# Reading a nanobody's interface with a cupin protein

The starting design was a nanobody (VHH) modelled against a cupin type-2 domain-containing protein, with all three CDR loops and part of its framework resting on the target.

Target sequence: MTKSSPYFIRPETVSGFGFDWGQLTLTVGPEVNGAERFSGGIVDVAPGGGHARHNHPGAEEIILVMSGTGEQMVEDEDGNPVTQQVGAGCTIYVPESRFHSTLNTGDTPMQLFVVYSPAGPEQALRELPDFRLLPPGA

Starting nanobody: QVQLVESGGGLVQPGGSLRLSCAASRSLDDFFRVGWYRQAPGKERESVASHYRGGYIYYADSVKGRFTISRDNAKNTVYLQMNSLKPEDTAVYYCTTQDFWTGRYSWGQGTQVTVSS

A model of the two together, with the target as the first chain:
Amino acid sequence: MTKSSPYFIRPETVSGFGFDWGQLTLTVGPEVNGAERFSGGIVDVAPGGGHARHNHPGAEEIILVMSGTGEQMVEDEDGNPVTQQVGAGCTIYVPESRFHSTLNTGDTPMQLFVVYSPAGPEQALRELPDFRLLPPGA
Amino acid sequence: QVQLVESGGGLVQPGGSLRLSCAASRSLDDFFRVGWYRQAPGKERESVASHYRGGYIYYADSVKGRFTISRDNAKNTVYLQMNSLKPEDTAVYYCTTQDFWTGRYSWGQGTQVTVSS
């Protein structure tokens, strides 16, 4: 195992959160590099897969689409879904506790970078039925 | 709410086959995903296979090439064809669904599969 750095984190050096639809590789956060005010990492979504409607109580989220295409929903203040097709370069803002979902509508993997503030909402993903811990990998 | 009823479990010799069925009380189109989980004694529940509404299918590495998930929307039924069974496939198998709009899971009561000589 290559020794980790608190400033420069390579995804292959850290454990991943696996799901049937893909994975979250948390590259910044308290357990990864000691960051306290936010956490985040890379999300990989299989074609036709996705993360169903959920929220992060008490936390905001930034989602950047790095590659691929998808359907992103965020609920507005009244609970009504606001849905758009999104692709590389799109930034999605999820206000505190707001319900949202991501679906890969393309034929190729969709890759996202996510930030949660404050750190910690990603830990609730461990309770999902399809959660599994992935060992660090290449 | 949905009711899920599994059937097709039983005792089988190594190398044998079984087909599990899961009858749902609602249309399978109401769900983001349908799938099969299993739990062996003393182990955590693990996902075996999932069929997403958009067509994506997941299989656990331990069952790839041996198990096939399928669905019959007219009968609201999900199947798991299990071939080349091994003793390590011994578990209670659960049918599951995940609602698209709420994200909530529903579970069947489970059906026992035992692979033993």
């Amino acid at each position: 195992m290559t020794k980790s750095s608190p400033y420069f984190i390579r995804p292959e050096t850290v454990s991943g959160f696996g799901f049937d639809w893909g994975q979250l590789t948390l590259t910044v956060g308290p357990e990864v590099n000691g960051a306290e005010r936010f956490s985040g990492g890379i999300v990989d979504v299989a074609p036709g897969g996705g993360h169903a409607r959920h929220n992060h109580p008490g936390a905001e989220e930034i989602i950047l689409v790095m590659s691929g295409t998808g359907e992103q929903m965020v609920e507005d203040e009244d609970g009504n879904p606001v849905t758009q097709q999104v692709g590389a370069g799109c930034t999605i803002y999820v206000p505190e506790s707001r319900f949202h979902s991501t679906l890969n509508t393309g034929d190729t993997p969709m890759q996202l970078f996510v930030v949660y503030s404050p750190a910690g909402p990603e830990q609730a993903l461990r309770e999902l039925p399809d959660f599994r811990l992935l060992p660090p990998g290449a | 709410q949905v009711q899920l009823v599994e059937s097709g479990g039983g005792l089988v010799q190594p190398g044998g086959s079984l087909r599990l069925s899961c009858a749902a009380s609602r249309s399978l189109d109401d769900f983001f995903r349908v799938g099969w989980y299993r739990q062996a004694p003393g182990k955590e529940r693990e996902s075996v296979a999932s069929h997403y509404r958009g067509g994506y299918i997941y299989y656990a590495d331990s069952v790839k090439g041996r198990f096939t998930i399928s669905r019959d929307n007219a009968k609201n039924t999900v199947y798991l064809q299990m071939n080349s069974l091994k003793p390590e496939d011994t578990a209670v198998y659960y049918c599951t669904t995940q609602d698209f709009w709420t994200g909530r899971y529903s579970w069947g009561q489970g059906t026992q599969v035992t692979v033993s000589s």

Residues are numbered sequentially along each chain, not by an antibody scheme. Nothing here was measured: the structures are predictions, and every effect on binding reflects how a model judged the interface.

The nanobody surrounded the target's Asp20. Its Arg33 formed a salt bridge, Ser47 and Ser50 supplied hydrogen bonds, Tyr52 and Tyr58 lay alongside, and Tyr56 hydrogen-bonded to the aspartate's backbone. Binder Phe32 covered target Gly50, Ala52 and Leu103, while binder Tyr37, Tyr105 and Trp107 gathered around target Pro129.

## Aromatic contacts across the CDRs

Round 1 paired F32S in CDR1 with Y105K in CDR3, and the variant ranked far lower than the start. The model could no longer place it reliably. Serine is too small to cover Phe32's nonpolar patch, and lysine lacks the flat ring that lay against target Pro129. Either loss could have been responsible.

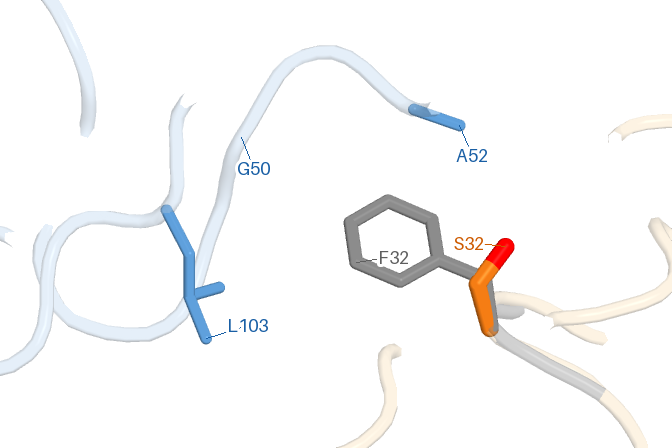
F32S laid onto the earlier pose, with the old side chain gray, the new one orange, and target Gly50, Ala52 and Leu103 blue. Only one of the repeated predictions is pictured each time, with dashes for its possible hydrogen bonds; the discussion ignores those that don't recur across predictions.

Round 2 combined Y58F in CDR2 with D99Y in CDR3. It was predicted to bind better and became the reference, the design on which further substitutions were made. Phe58 stayed against target Asp20 and Arg132 but lost the hydrogen bond to the arginine. Tyr99 grazed target Ala52, where Asp99 had made no lasting contact, and binder Phe100 gained contact with Ala52 and a backbone hydrogen bond to target Arg53. CDR3 may have settled more favorably, though neither substitution was tested alone.

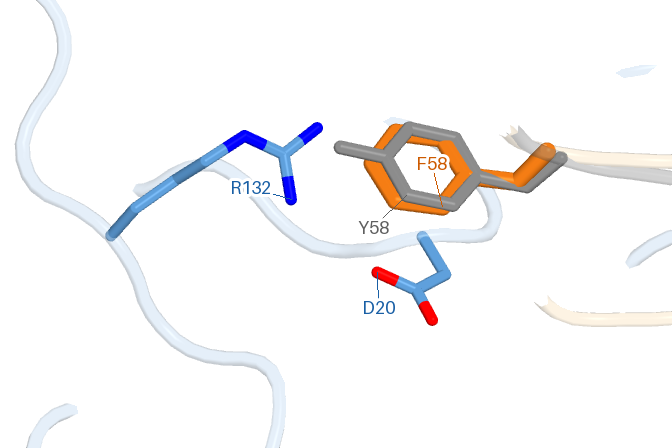
Y58F beside target Asp20 and Arg132.

## Around the target's Asp20 and Leu103

In round 3, S50G and F58Y, both in CDR2, together ranked lower than the reference. Tyr58 recovered its hydrogen bond to target Arg132, but glycine gave up the serine's hydrogen bond and close fit with target Asp20. Leaving that carboxylate short of a partner was a plausible cost.

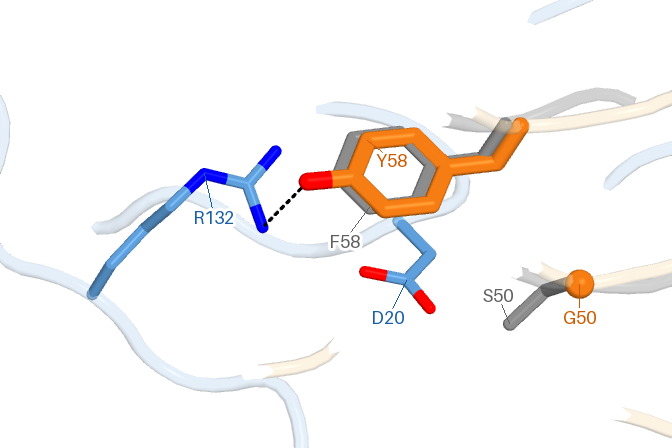
S50G and F58Y with target Asp20 and Arg132.

Round 4 tried S50N alone, which was predicted to bind far worse. Asparagine still hydrogen-bonded to target Asp20 but no longer nestled against it. Its longer amide may have fitted poorly among the surrounding side chains, although the contacts hardly explained so large a drop.

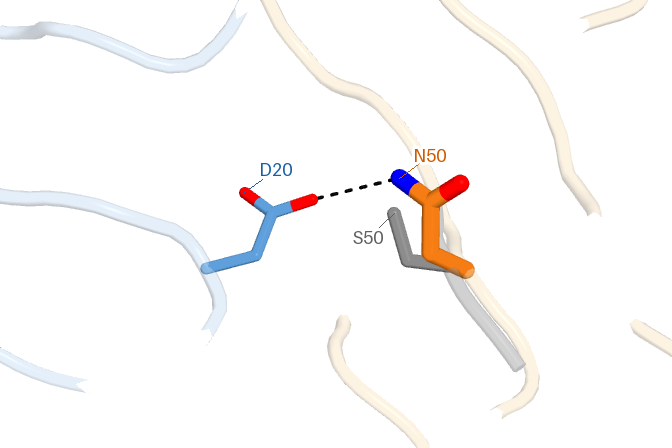
S50N next to target Asp20.

Round 5 introduced F32Y and Y105H, and the pair ranked far lower, with no dependable binding pose. Both positions kept a ring, but both became more polar. A hydroxyl may have been unwelcome near target Gly49, Gly50 and Leu103, or the smaller histidine may have covered target Pro129 poorly.

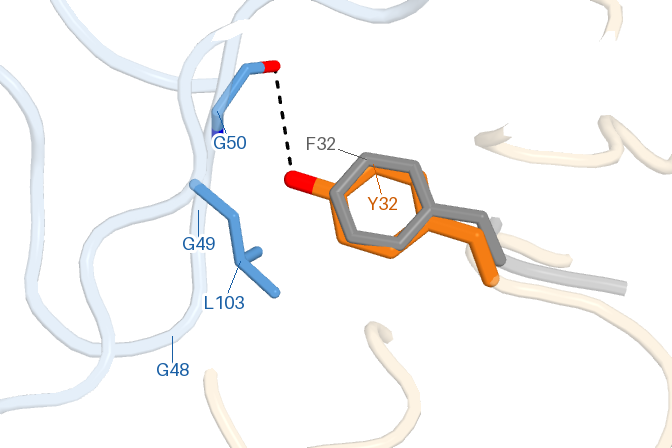
F32Y beside target Gly48, Gly49, Gly50 and Leu103.

With S50A in round 6, the nanobody was predicted to bind worse. Alanine is serine without the hydroxyl, and it only brushed target Asp20, with no hydrogen bond. Binder Tyr52 also lost contact with target Gly49. Taken with glycine and asparagine, this suggested that the position needed both small size and a hydrogen-bond donor.

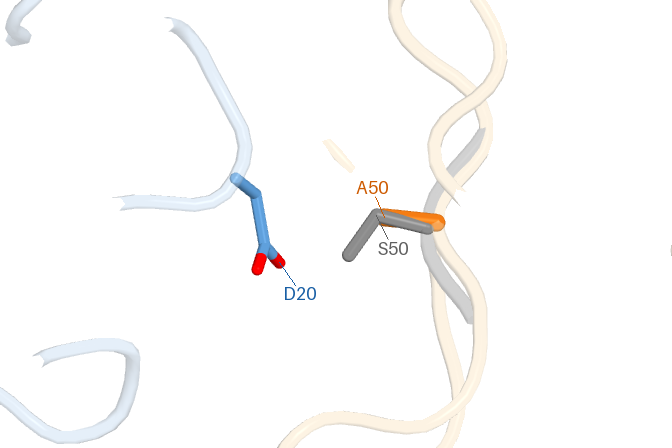
S50A next to target Asp20.

## CDR3, CDR2 and the surfaces beneath them

Round 7 joined S50G to F100G in CDR3 and ranked far lower. The serine's bond to target Asp20 disappeared again. Phe100 had rested on target Ala52, Ser101 and Leu103 and bonded to the backbone of target Arg53, whereas glycine merely skimmed that arginine. Two glycines could also have loosened the binder's backbone, and their effects could not be separated.

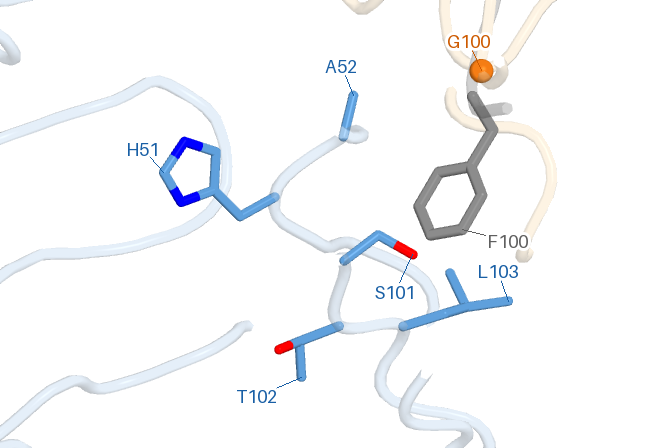
F100G near target His51, Ala52, Ser101, Thr102 and Leu103.

Round 8 made one CDR3 substitution, Y105G, and was predicted to bind far worse. With the ring over target Pro129 gone, the model found no convincing placement. Aromatic faces stack well on proline, so the tyrosine probably anchored this patch, though it may also have shaped CDR3. That reading fitted the earlier lysine and histidine variants too.

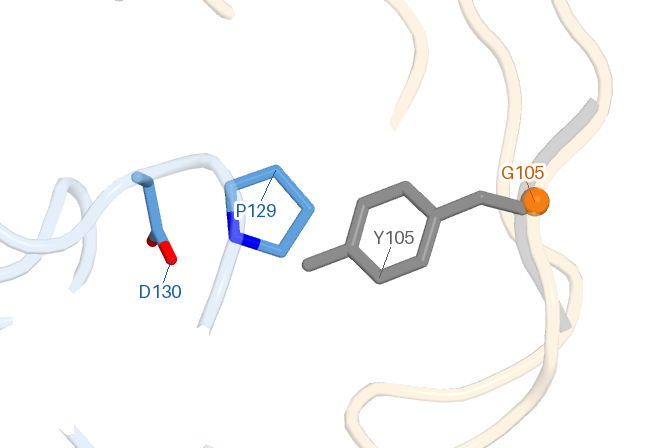
Y105G laid onto the earlier pose, beside target Pro129 and Asp130.

Y52D, in CDR2, ranked far lower in round 9 and left the pose uncertain. Tyr52 had spanned target Asp20, Trp21 and Gly49. Aspartate removed that broad surface and would have put a negative charge next to Asp20, so lost packing and repulsion were both likely causes.

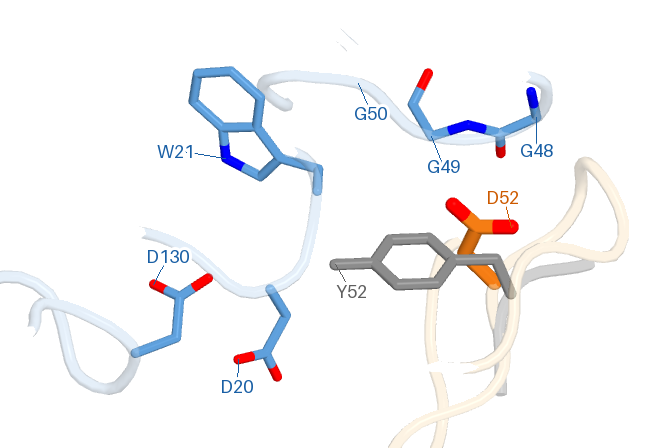
Y52D laid onto the earlier pose, among target residues including Asp20, Trp21 and Gly49.

Round 10 brought F58Y together with F100Q. The variant was predicted to bind better and became the reference, keeping Tyr99. Tyr58 lay against target Asp20 and Arg132 much as phenylalanine had. Gln100 gave up its predecessor's packing and only grazed target Arg53. Elsewhere, binder Phe32 traded target Gly49 for His51 and Ala52, and the binder's own Arg53 gained a salt bridge to target Glu71. Those adjustments may have explained the gain. Neither substitution could take sole credit, but a ring at position 100 was evidently dispensable.

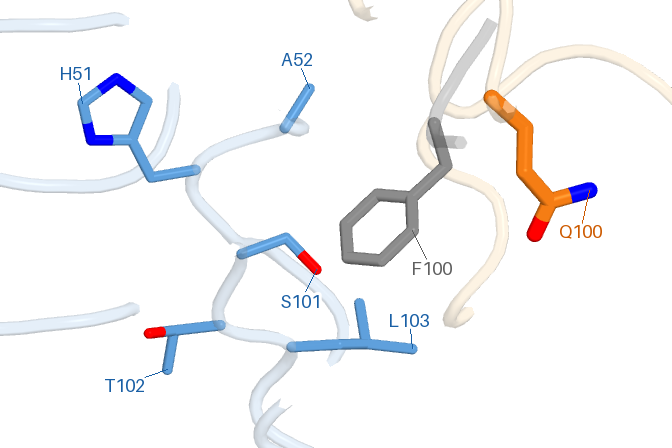
F100Q near target His51, Ala52, Ser101, Thr102 and Leu103.

Round 11 changed two CDR2 tyrosines through Y56L and Y58E, and ranked lower. Leu56 preserved the packing on target Trp21, Ala46, Gly48 and Gly49 but had no hydroxyl for the backbone of Asp20. Glu58 lost target Arg132 and scarcely reached Asp20, whose like charge may have repelled it. No salt bridge to the arginine appeared in compensation.

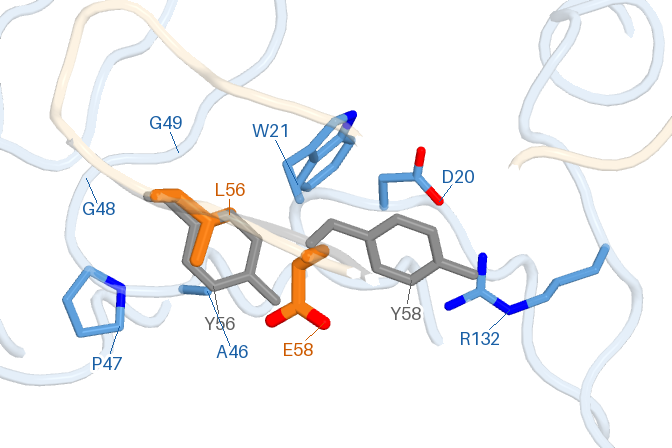
Y56L and Y58E with target residues including Asp20, Trp21, Ala46, Gly48 and Arg132.

## The CDR1 side chains

In round 12, F32N was predicted to bind worse. Phenylalanine had covered target Gly50, His51, Ala52 and Leu103. Asparagine kept only the packing on Ala52, while adding a hydrogen bond to the backbone of Gly50. Neither that bond nor new contacts from binder Gln100 appeared to repay the lost nonpolar surface.

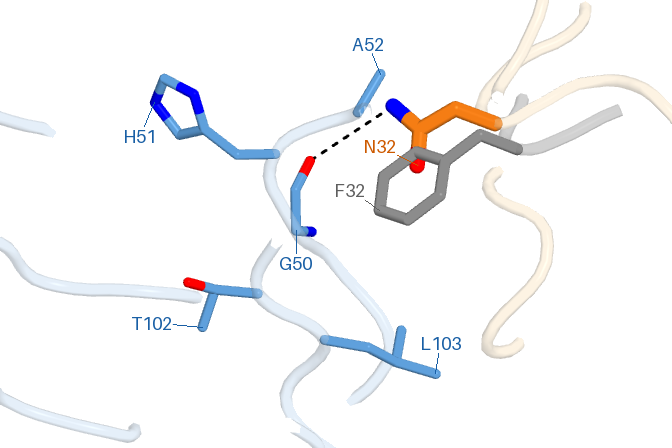
F32N against target Gly50, His51, Ala52, Thr102 and Leu103.

In round 13, R33N ranked higher and was carried forward as the reference. Arg33 had formed salt bridges with target Asp20 and Asp130, yet Asn33 made no persistent contact, so the contacts did not explain the gain. One possibility was that confining a long, charged side chain cost more than its bridges returned.

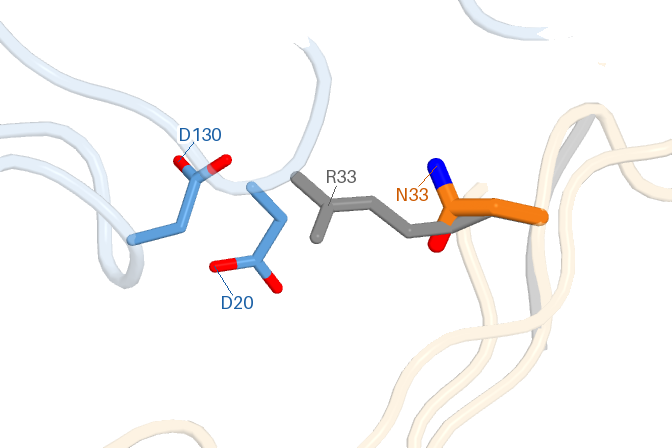
R33N with target Asp20 and Asp130.

## The CDR2 turn and the target's Gly48

Round 14 combined Y56M in CDR2 with G103W in CDR3 and was predicted to bind far worse. No trustworthy pose emerged. Methionine lacked the ring that had lain across target Trp21 and its neighbors, as well as the hydroxyl that reached the backbone of Asp20. Tryptophan added bulk where glycine had just touched target Ala52 and Arg53. Either change could have disrupted the fit.

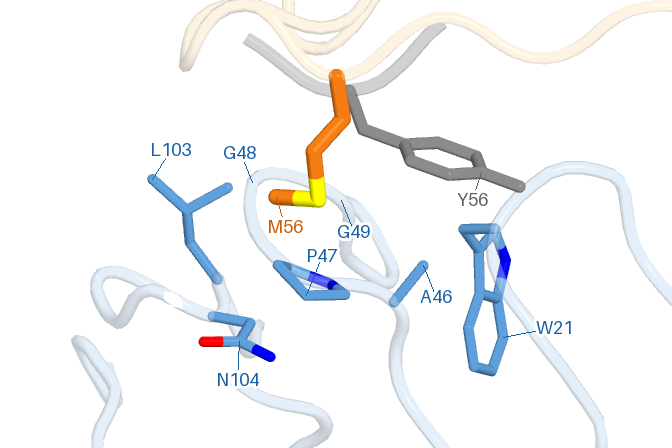
Y56M laid onto the earlier pose, near target residues including Trp21, Ala46, Gly48 and Gly49.

Round 15 placed G54Y in CDR2, and the variant ranked far lower. Tyrosine reached target Leu103, but binder positions 54 and 56 both lost their backbone hydrogen bonds to target Gly48. The salt bridge from binder Arg53 to target Glu71 also went, as did the bond from binder Thr102 to target Arg53. Glycine probably allowed a close approach that a large side chain prevented.

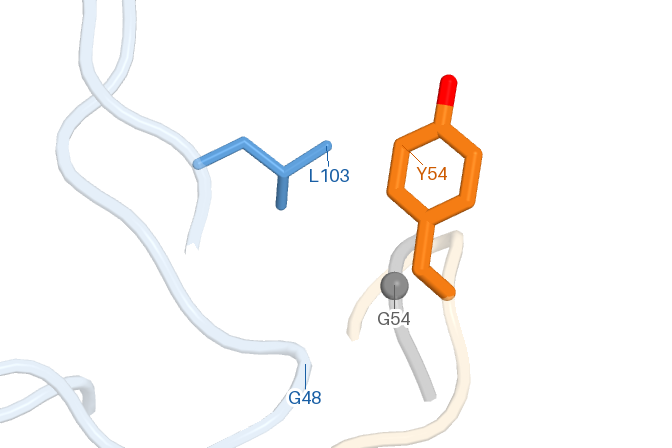
G54Y beside target Gly48 and Leu103.

## The interface as a whole

The best design came from round 13 and ranked far higher than the start. It carried R33N, D99Y and F100Q, with position 58 back to its original tyrosine.

Final nanobody: QVQLVESGGGLVQPGGSLRLSCAASRSLDDFFNVGWYRQAPGKERESVASHYRGGYIYYADSVKGRFTISRDNAKNTVYLQMNSLKPEDTAVYYCTTQYQWTGRYSWGQGTQVTVSS

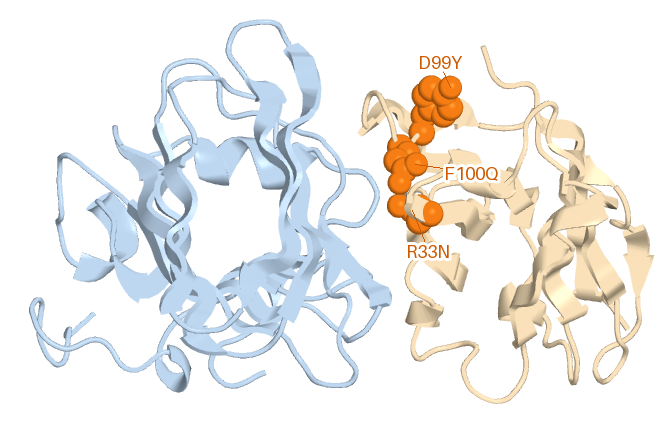
The final complex, with the target pale blue, the binder pale orange, and side chains that differ from the start as orange spheres.

The predictions favored a binder that surrounded the target's Asp20 with neutral partners: a small hydroxyl at Ser50 and aromatic rings at Tyr52, Tyr56 and position 58, with the untested Ser47 adding a hydrogen bond. They also favored the nonpolar Phe32 over target Leu103, and Tyr105 on target Pro129 beside the framework's Tyr37 and Trp107. Binder Gly54 appeared to let CDR2 pair its backbone with target Gly48.

The best-ranked combination had asparagine at binder position 33, tyrosine at 99 and glutamine at 100, although none was a main contact. The changes to avoid, by these predictions, were acidic side chains near target Asp20, bulk at binder position 54, and smaller or more polar replacements for the binder's rings at 32, 52 and 105.